User: A phenylalanine sits on a helix of my target, the DprA winged helix domain-containing protein from an Acidobacteriota bacterium, in a hydrophobic patch bordered by aspartates. What does a nanobody need to fit there?

Target sequence: MPPEADVMRRPQANFDALLQRIRTDYVETPGLRLTLAQAQRLWDLDRNACLVVLAALVDDHFLRREPDGRYVRAESSAASGSVA

Starting nanobody: QVQLVESGGGLVQPGGSLRLSCAASGFTLTDYSMYWVRQAPGKGPEWLSHMSKDGGDIKYTDSVKGRFTISRDNAKNTLYLQMNSLKPDDTAVYYCVAFGSRYSFKSYWGQGTQVTVSS

Here is the predicted structure of the unmutated complex.
């Protein structure tokens, strides 16, 4: 088992963990609305990395960008309404 | 099986050019947001460029804007990074990354290709 394979997987594992954290933050905080600056701070990302991730999540329809530039879940948790 | 294979890296003098290729198999590129990422020795990964699923939204980090161009050939299912005006600071392993597999929140990475810019 080559150790280089483990090193290669570290950047992917870190990125996948970031994606899961973002999903969890939006799912567990209904109505979360983040500006780019707020997202950068919450997830400790530089501006370009944060824009890339947010654009990907908008492209995949997990998020949508509001006219004021904030990022929200494309499917509002307020639409499910109930405290389940 | 999803697979990404980078090629086209190598040793080049400052000011030179390289074109990296990323051949995708097991999926169609237009179903994913695609990225080029590099990692220099001792540094964290740097996200260089992004192309949306439909190819209409393309972004670059400031350090490569104007020198690097992301593109794709849908018939060959291949992503490219054209790198011009290369500098020693561009020395890194370059990765092709796919994300947005419709629900998995999982990324797919190639093995990386080494680019070395040395005077």

Model: Every complex here is modelled and every outcome is a prediction, so nothing is measured. Numbering is sequential along each chain, with no antibody scheme.

That phenylalanine is target Phe15, contacted by binder Trp47, Ser107 and Trp109. Binder Phe99 and Phe105 cover the patch around target Leu19 and Leu57, while binder Ser33 and Lys53 meet target Asp59 and Asp60.

User: What happens with Y35L in CDR1 together with F105Y in CDR3?

Model: The pair scores level with the start, which remains the current lead. Binder Tyr35 rests against target Val52, which leucine only grazes. Tyr105 keeps the phenylalanine's contacts with target Arg23 and Phe62 but gives up Leu19 and Leu57. New packing by binder His50 and Lys59 may compensate, though the two mutations' effects cannot be separated.

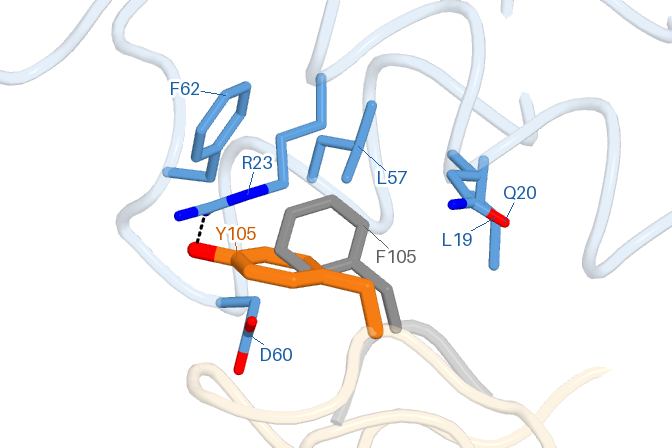
F105Y near target Leu19, Arg23, Leu57 and Phe62, with the old side chain gray, the new one orange and target residues blue. Each close-up shows one of several predicted models, with close polar atoms joined by dashes; only those that persist from model to model count as bonds in the text.

User: And S107Y, in CDR3?

Model: It underperforms in silico and is dropped. Binder Ser107 lies against target Phe15, makes backbone hydrogen bonds to Gln12 and Asp16, and bonds to Asp16 through its hydroxyl too. With tyrosine, no reliable binding arrangement emerges, perhaps because the ring cannot fit this snug spot.

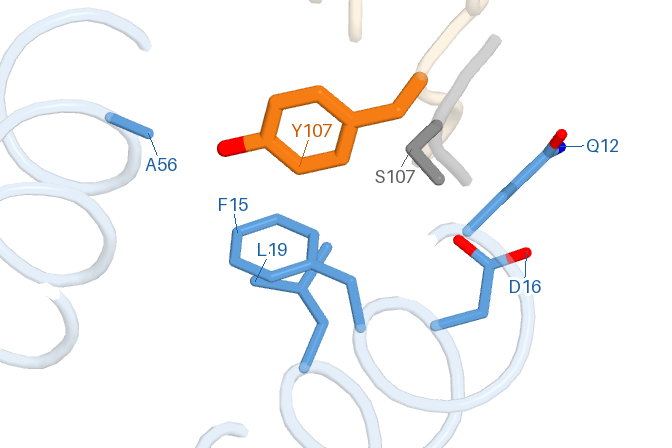
S107Y with target Gln12, Phe15 and Asp16.

User: How does R102Y, in the same loop, compare?

Model: The modelled interaction is about unchanged, so arginine stays. Binder Arg102 only brushes target Asp60, whereas tyrosine makes a backbone hydrogen bond to it and leans on both Asp60 and Phe62. The contacts do not explain why these additions bring no benefit.

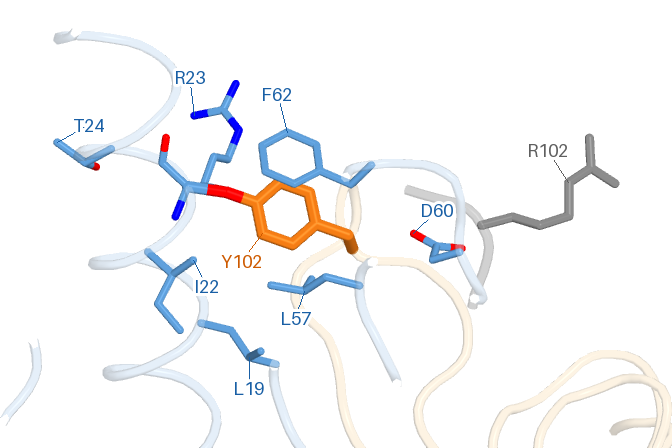
R102Y near target Asp60 and Phe62, with the old binder laid onto the new pose.

User: What does S107A do?

Model: It scores below the current lead and is set aside. Alanine still touches target Phe15, but the serine's hydrogen bonds to Gln12 and Asp16 disappear, and a new contact between binder Gln39 and target Pro11 does not make up the difference. Small size alone seems insufficient: the hydroxyl probably helps hold this stretch of backbone in place.

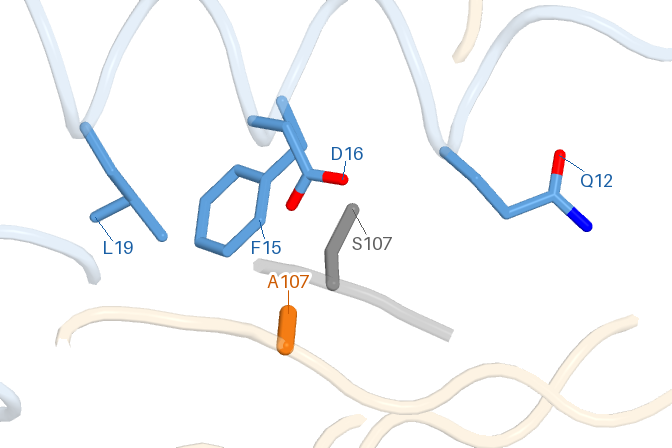
S107A with target Gln12, Phe15 and Asp16.

User: What about G100R in CDR3?

Model: It performs about the same in silico and is not kept. Like the glycine, arginine hardly reaches target Asp60. Elsewhere, binder Tyr35 gains contact with target Ala56, binder Ser52 with target Asp59, and binder Ser101 makes a backbone hydrogen bond to target Asp60, all without a net gain.

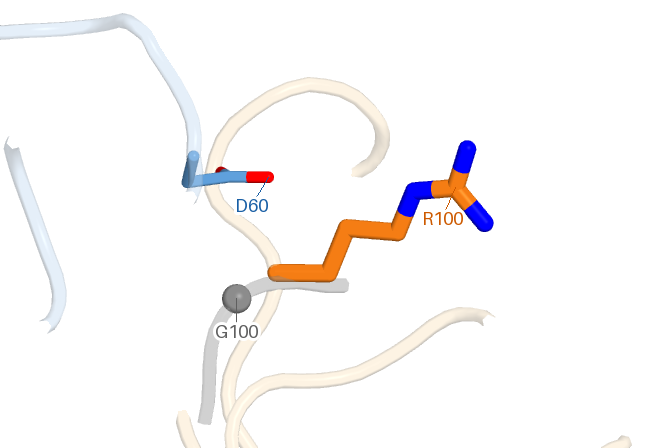
G100R beside target Asp60.

User: Suppose a step combines H50E in CDR2 with S107I.

Model: The modelled interaction gets far weaker, and neither is retained. Binder His50 normally sits against target Ala55, and Ser107 bonds to target Gln12 and Asp16. The variant cannot be placed with confidence, so its contacts are unknown, and this step alone cannot divide the blame.

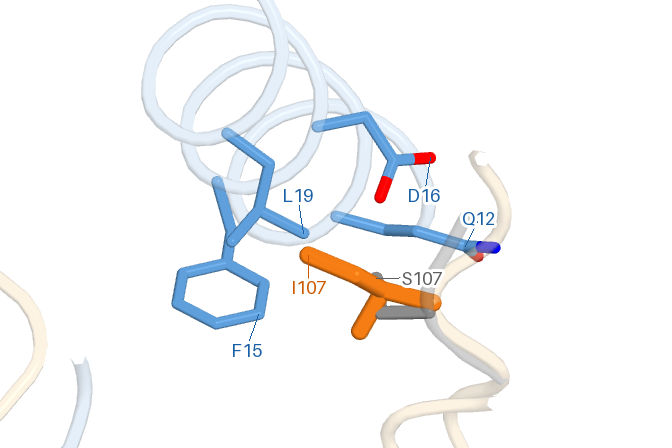
S107I near target Gln12, Phe15 and Asp16, with the variant laid onto the earlier design's pose.

User: And S107E?

Model: That scores far below the current lead, so serine stays. There is no trustworthy pose to compare with the serine's hydrogen bonds. A plausible reading is that glutamate removes the hydroxyl, adds bulk and brings a negative charge close to target Asp16.

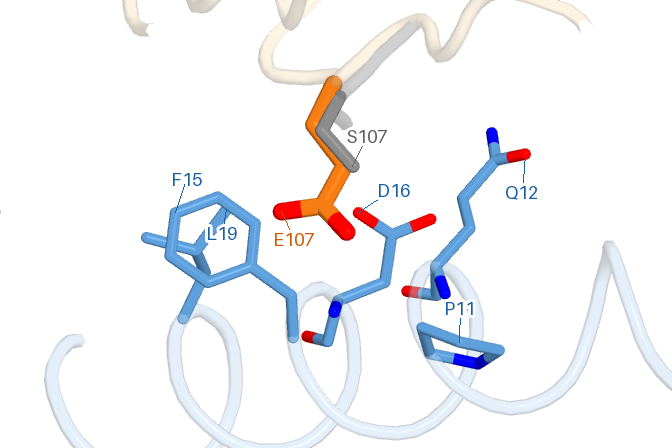
S107E near target Phe15 and Asp16, overlaid on the earlier design's pose.

User: How does S107I fare by itself?

Model: It underperforms in silico and is discarded. The binding geometry is again uncertain, but branched, nonpolar isoleucine has no way to copy serine's hydroxyl bond to target Asp16. The decline is smaller than with H50E alongside, suggesting that the glutamate adds its own cost in that pair.

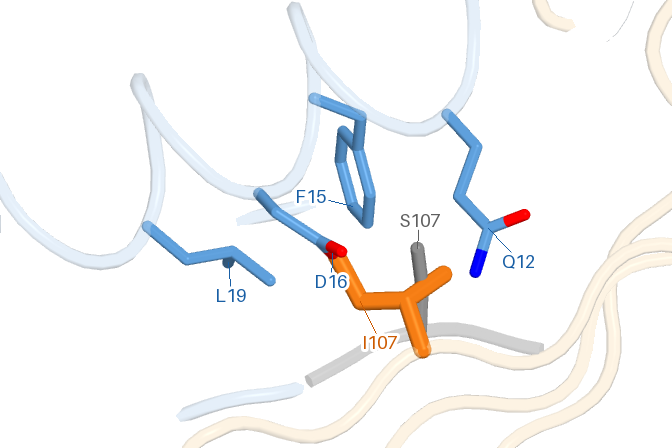
S107I near target Gln12, Phe15 and Asp16, superimposed on the earlier design's pose.

User: What comes of Y103E in CDR3?

Model: It scores about even with the current lead, which is still the start. Neither tyrosine nor glutamate keeps a consistent contact with the target here, which may be why such different chemistry is tolerated.

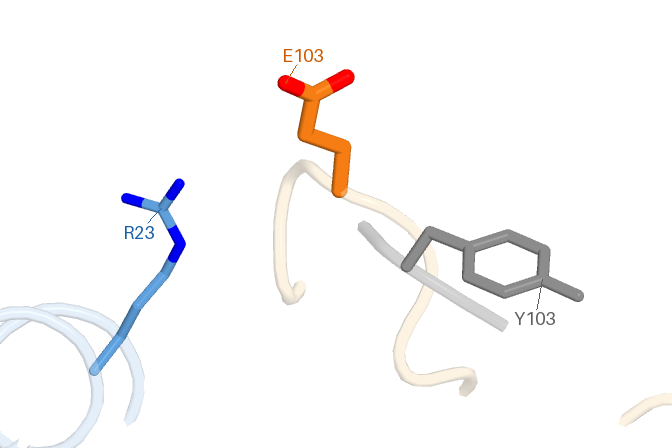
Y103E with target Arg23.

User: And F99E, also in CDR3?

Model: The modelled interaction gets weaker, so phenylalanine stays. Binder Phe99 nestles against target Leu19, Ala56 and Leu57, while the glutamate variant finds no dependable placement. Burying a charge among those nonpolar side chains is probably costly, as is losing the ring.

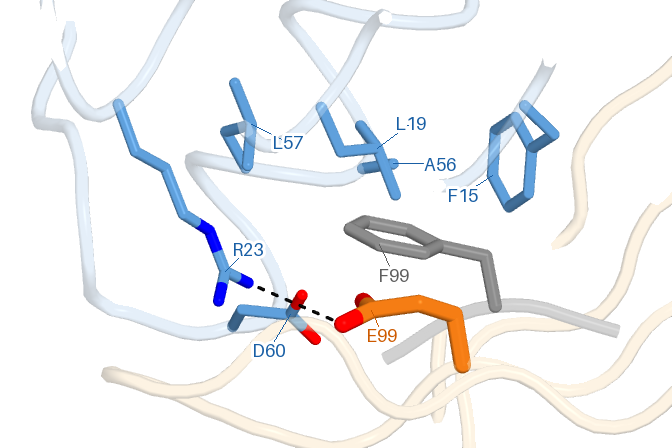
F99E among target Phe15, Leu19, Ala56 and Leu57.

User: What does S104N do in that loop?

Model: It scores above the start and becomes the current lead. Binder Ser104 just skims target Gln20, and asparagine has no lasting target contact. Binder Ser101 gains a backbone hydrogen bond to target Asp60, while binder Phe99 loses touch with target Leu57. An effect on loop shape is possible, but the contacts give no clear explanation.

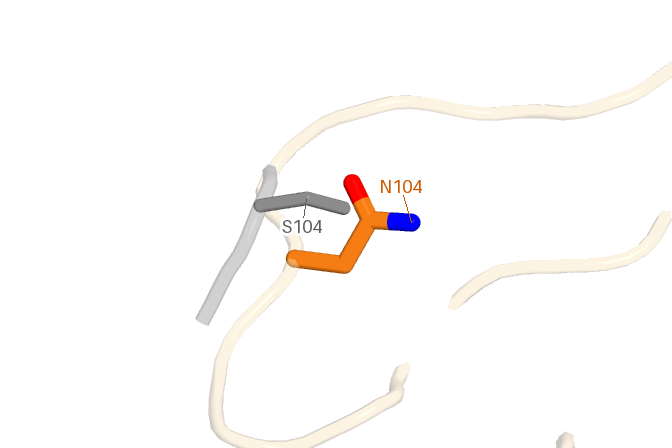
S104N, with no target residue close enough to be drawn.

User: With S104N in place, how does G100K do?

Model: It underperforms in silico, and glycine is kept. Binder Gly100 lightly touches target Ala56 and Asp60, whereas lysine finds no stable partner. Binder Phe99 loses contact with target Phe15, and backbone hydrogen bonds vanish from binder Ser101 to target Asp60 and from binder Phe105 to target Gln20. Lysine may disturb this version of the loop; since arginine is tolerated in the starting design, glycine does not look universally required.

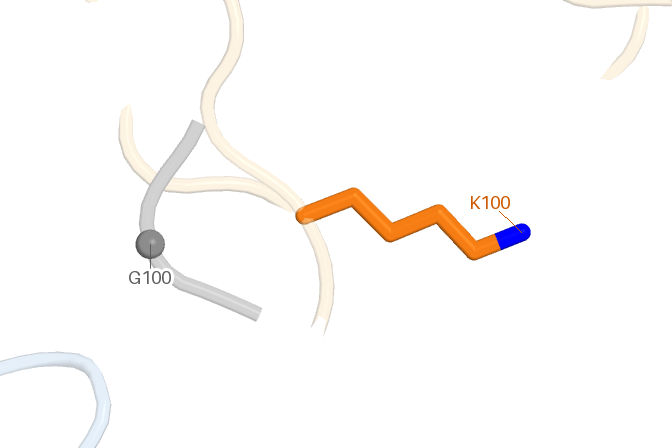
G100K, with the old binder laid onto the new pose and no target residue near enough to draw.

User: What about Y35N in CDR1?

Model: The modelled interaction gets stronger, and Y35N joins S104N in the current lead. Asparagine makes only glancing contact with target Val52, where tyrosine packs properly. However, binder His50 now reaches target Val52 and Ala56, and binder Ser33 meets Ala56 too. A smaller residue may let its neighbors settle against the helix, although size may not be everything, since leucine brings no gain when paired with F105Y.

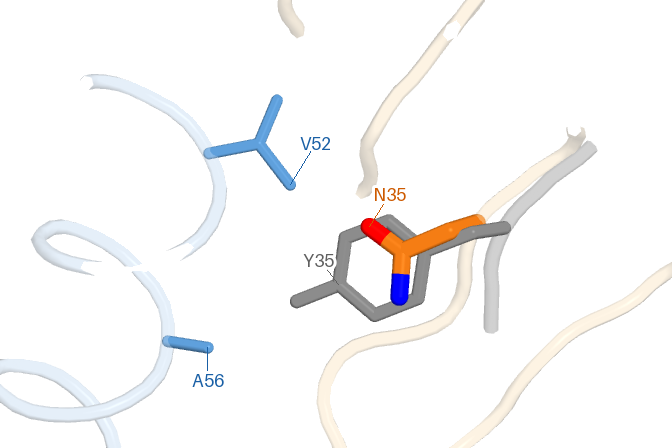
Y35N beside target Val52 and Ala56.

User: And S33V, nearby in CDR1?

Model: It scores far below the current lead and is rejected. Binder Ser33 touches target Ala56 and hydrogen-bonds to Asp59. Valine contacts both but cannot supply that bond, and binder Asp54 now lies near the like charge of target Asp59. Binder Phe99 also loses target Val53. New contacts from binder Ser52 to target Asp59 and binder Thr61 to target Asn48 do not offset this. The likely problem is a carboxylate deprived of its donor and facing another acid.

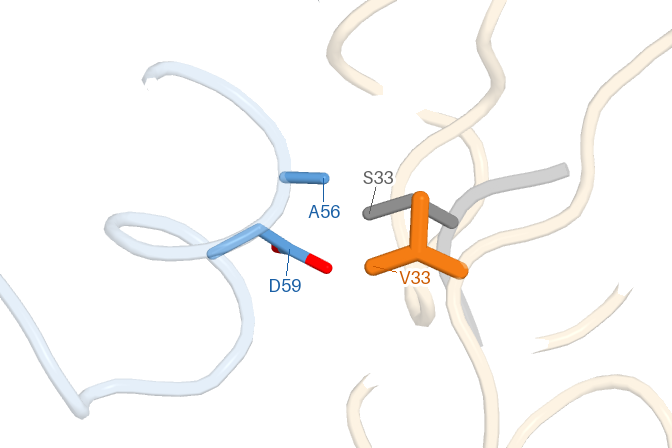
S33V beside target Ala56 and Asp59.

User: How do H50Y and S52N fare together in CDR2?

Model: They outperform the current lead in silico, and both are carried forward. Binder Tyr50 covers target Val52, Ala55 and Ala56, as histidine does. Binder Asn52 packs against and hydrogen-bonds to target Asp59, which serine scarcely reaches. It appears to take over as donor from binder Ser33, which lets go of target Asp59 and Ala56.

In CDR3, binder Arg102 and Tyr103 replace Ser101 in making backbone hydrogen bonds to target Asp60, and Tyr103 also bonds to the backbone of target His61. Neither mutation can be credited alone.

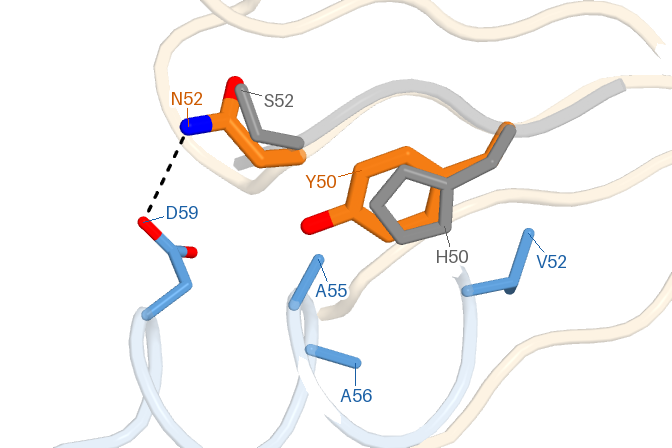
H50Y and S52N with target Val52, Ala55, Ala56 and Asp59.

User: What does Y103W do in CDR3?

Model: The modelled interaction stays much the same, so tyrosine remains. Both residues lie against target Asp60, His61 and Phe62 and make a backbone hydrogen bond to Asp60. The side-chain bond moves from the backbone of target His61 to that of Asp60, apparently an even trade.

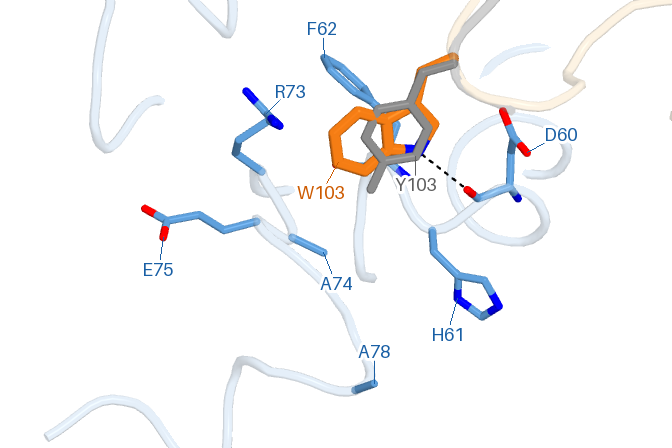
Y103W with target Asp60, His61 and Phe62.

User: Which design comes out best overall?

Model: The one carrying Y35N, H50Y, S52N and S104N. It scores far above the start, and its interface is predicted with confidence.

Its sequence: QVQLVESGGGLVQPGGSLRLSCAASGFTLTDYSMNWVRQAPGKGPEWLSYMNKDGGDIKYTDSVKGRFTISRDNAKNTLYLQMNSLKPDDTAVYYCVAFGSRYNFKSYWGQGTQVTVSS

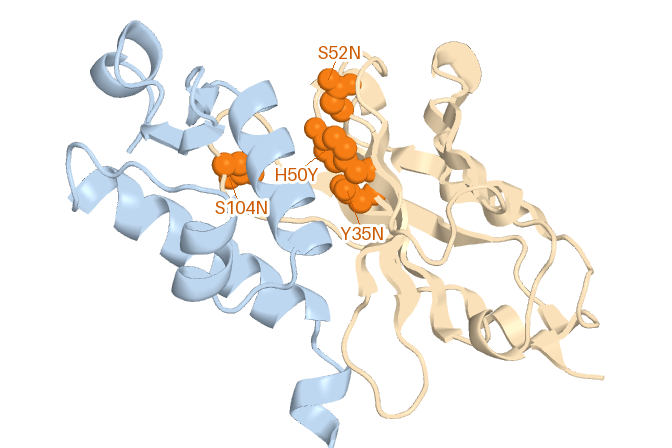
The whole final complex, with the target pale blue, the binder pale orange and side chains that differ from the start as orange spheres.

User: So what does this target want from a binder?

Model: The predictions favor aromatic cover for the hydrophobic patch. Binder Trp47, Phe99 and Trp109 surround target Phe15, binder Phe99 and Phe105 share target Leu19, and binder Tyr50 lies across target Val52, Ala55 and Ala56. The tryptophans are never varied, so their role rests on contacts alone. Asparagine is preferred to the starting residues at binder positions 35 and 104, probably for indirect reasons.

Around the patch, the predictions favor polar partners for the aspartates: binder Ser107 for target Asp16, a donor such as binder Ser33 or Asn52 for target Asp59, and the salt bridge from binder Lys53, along with the CDR3 backbone, for target Asp60. Either tyrosine or tryptophan at binder position 103 suits the adjoining target loop.

They argue against replacing binder Ser107, putting an acid at position 99, placing lysine at 100 alongside Asn104, or removing the donor to target Asp59 without supplying another.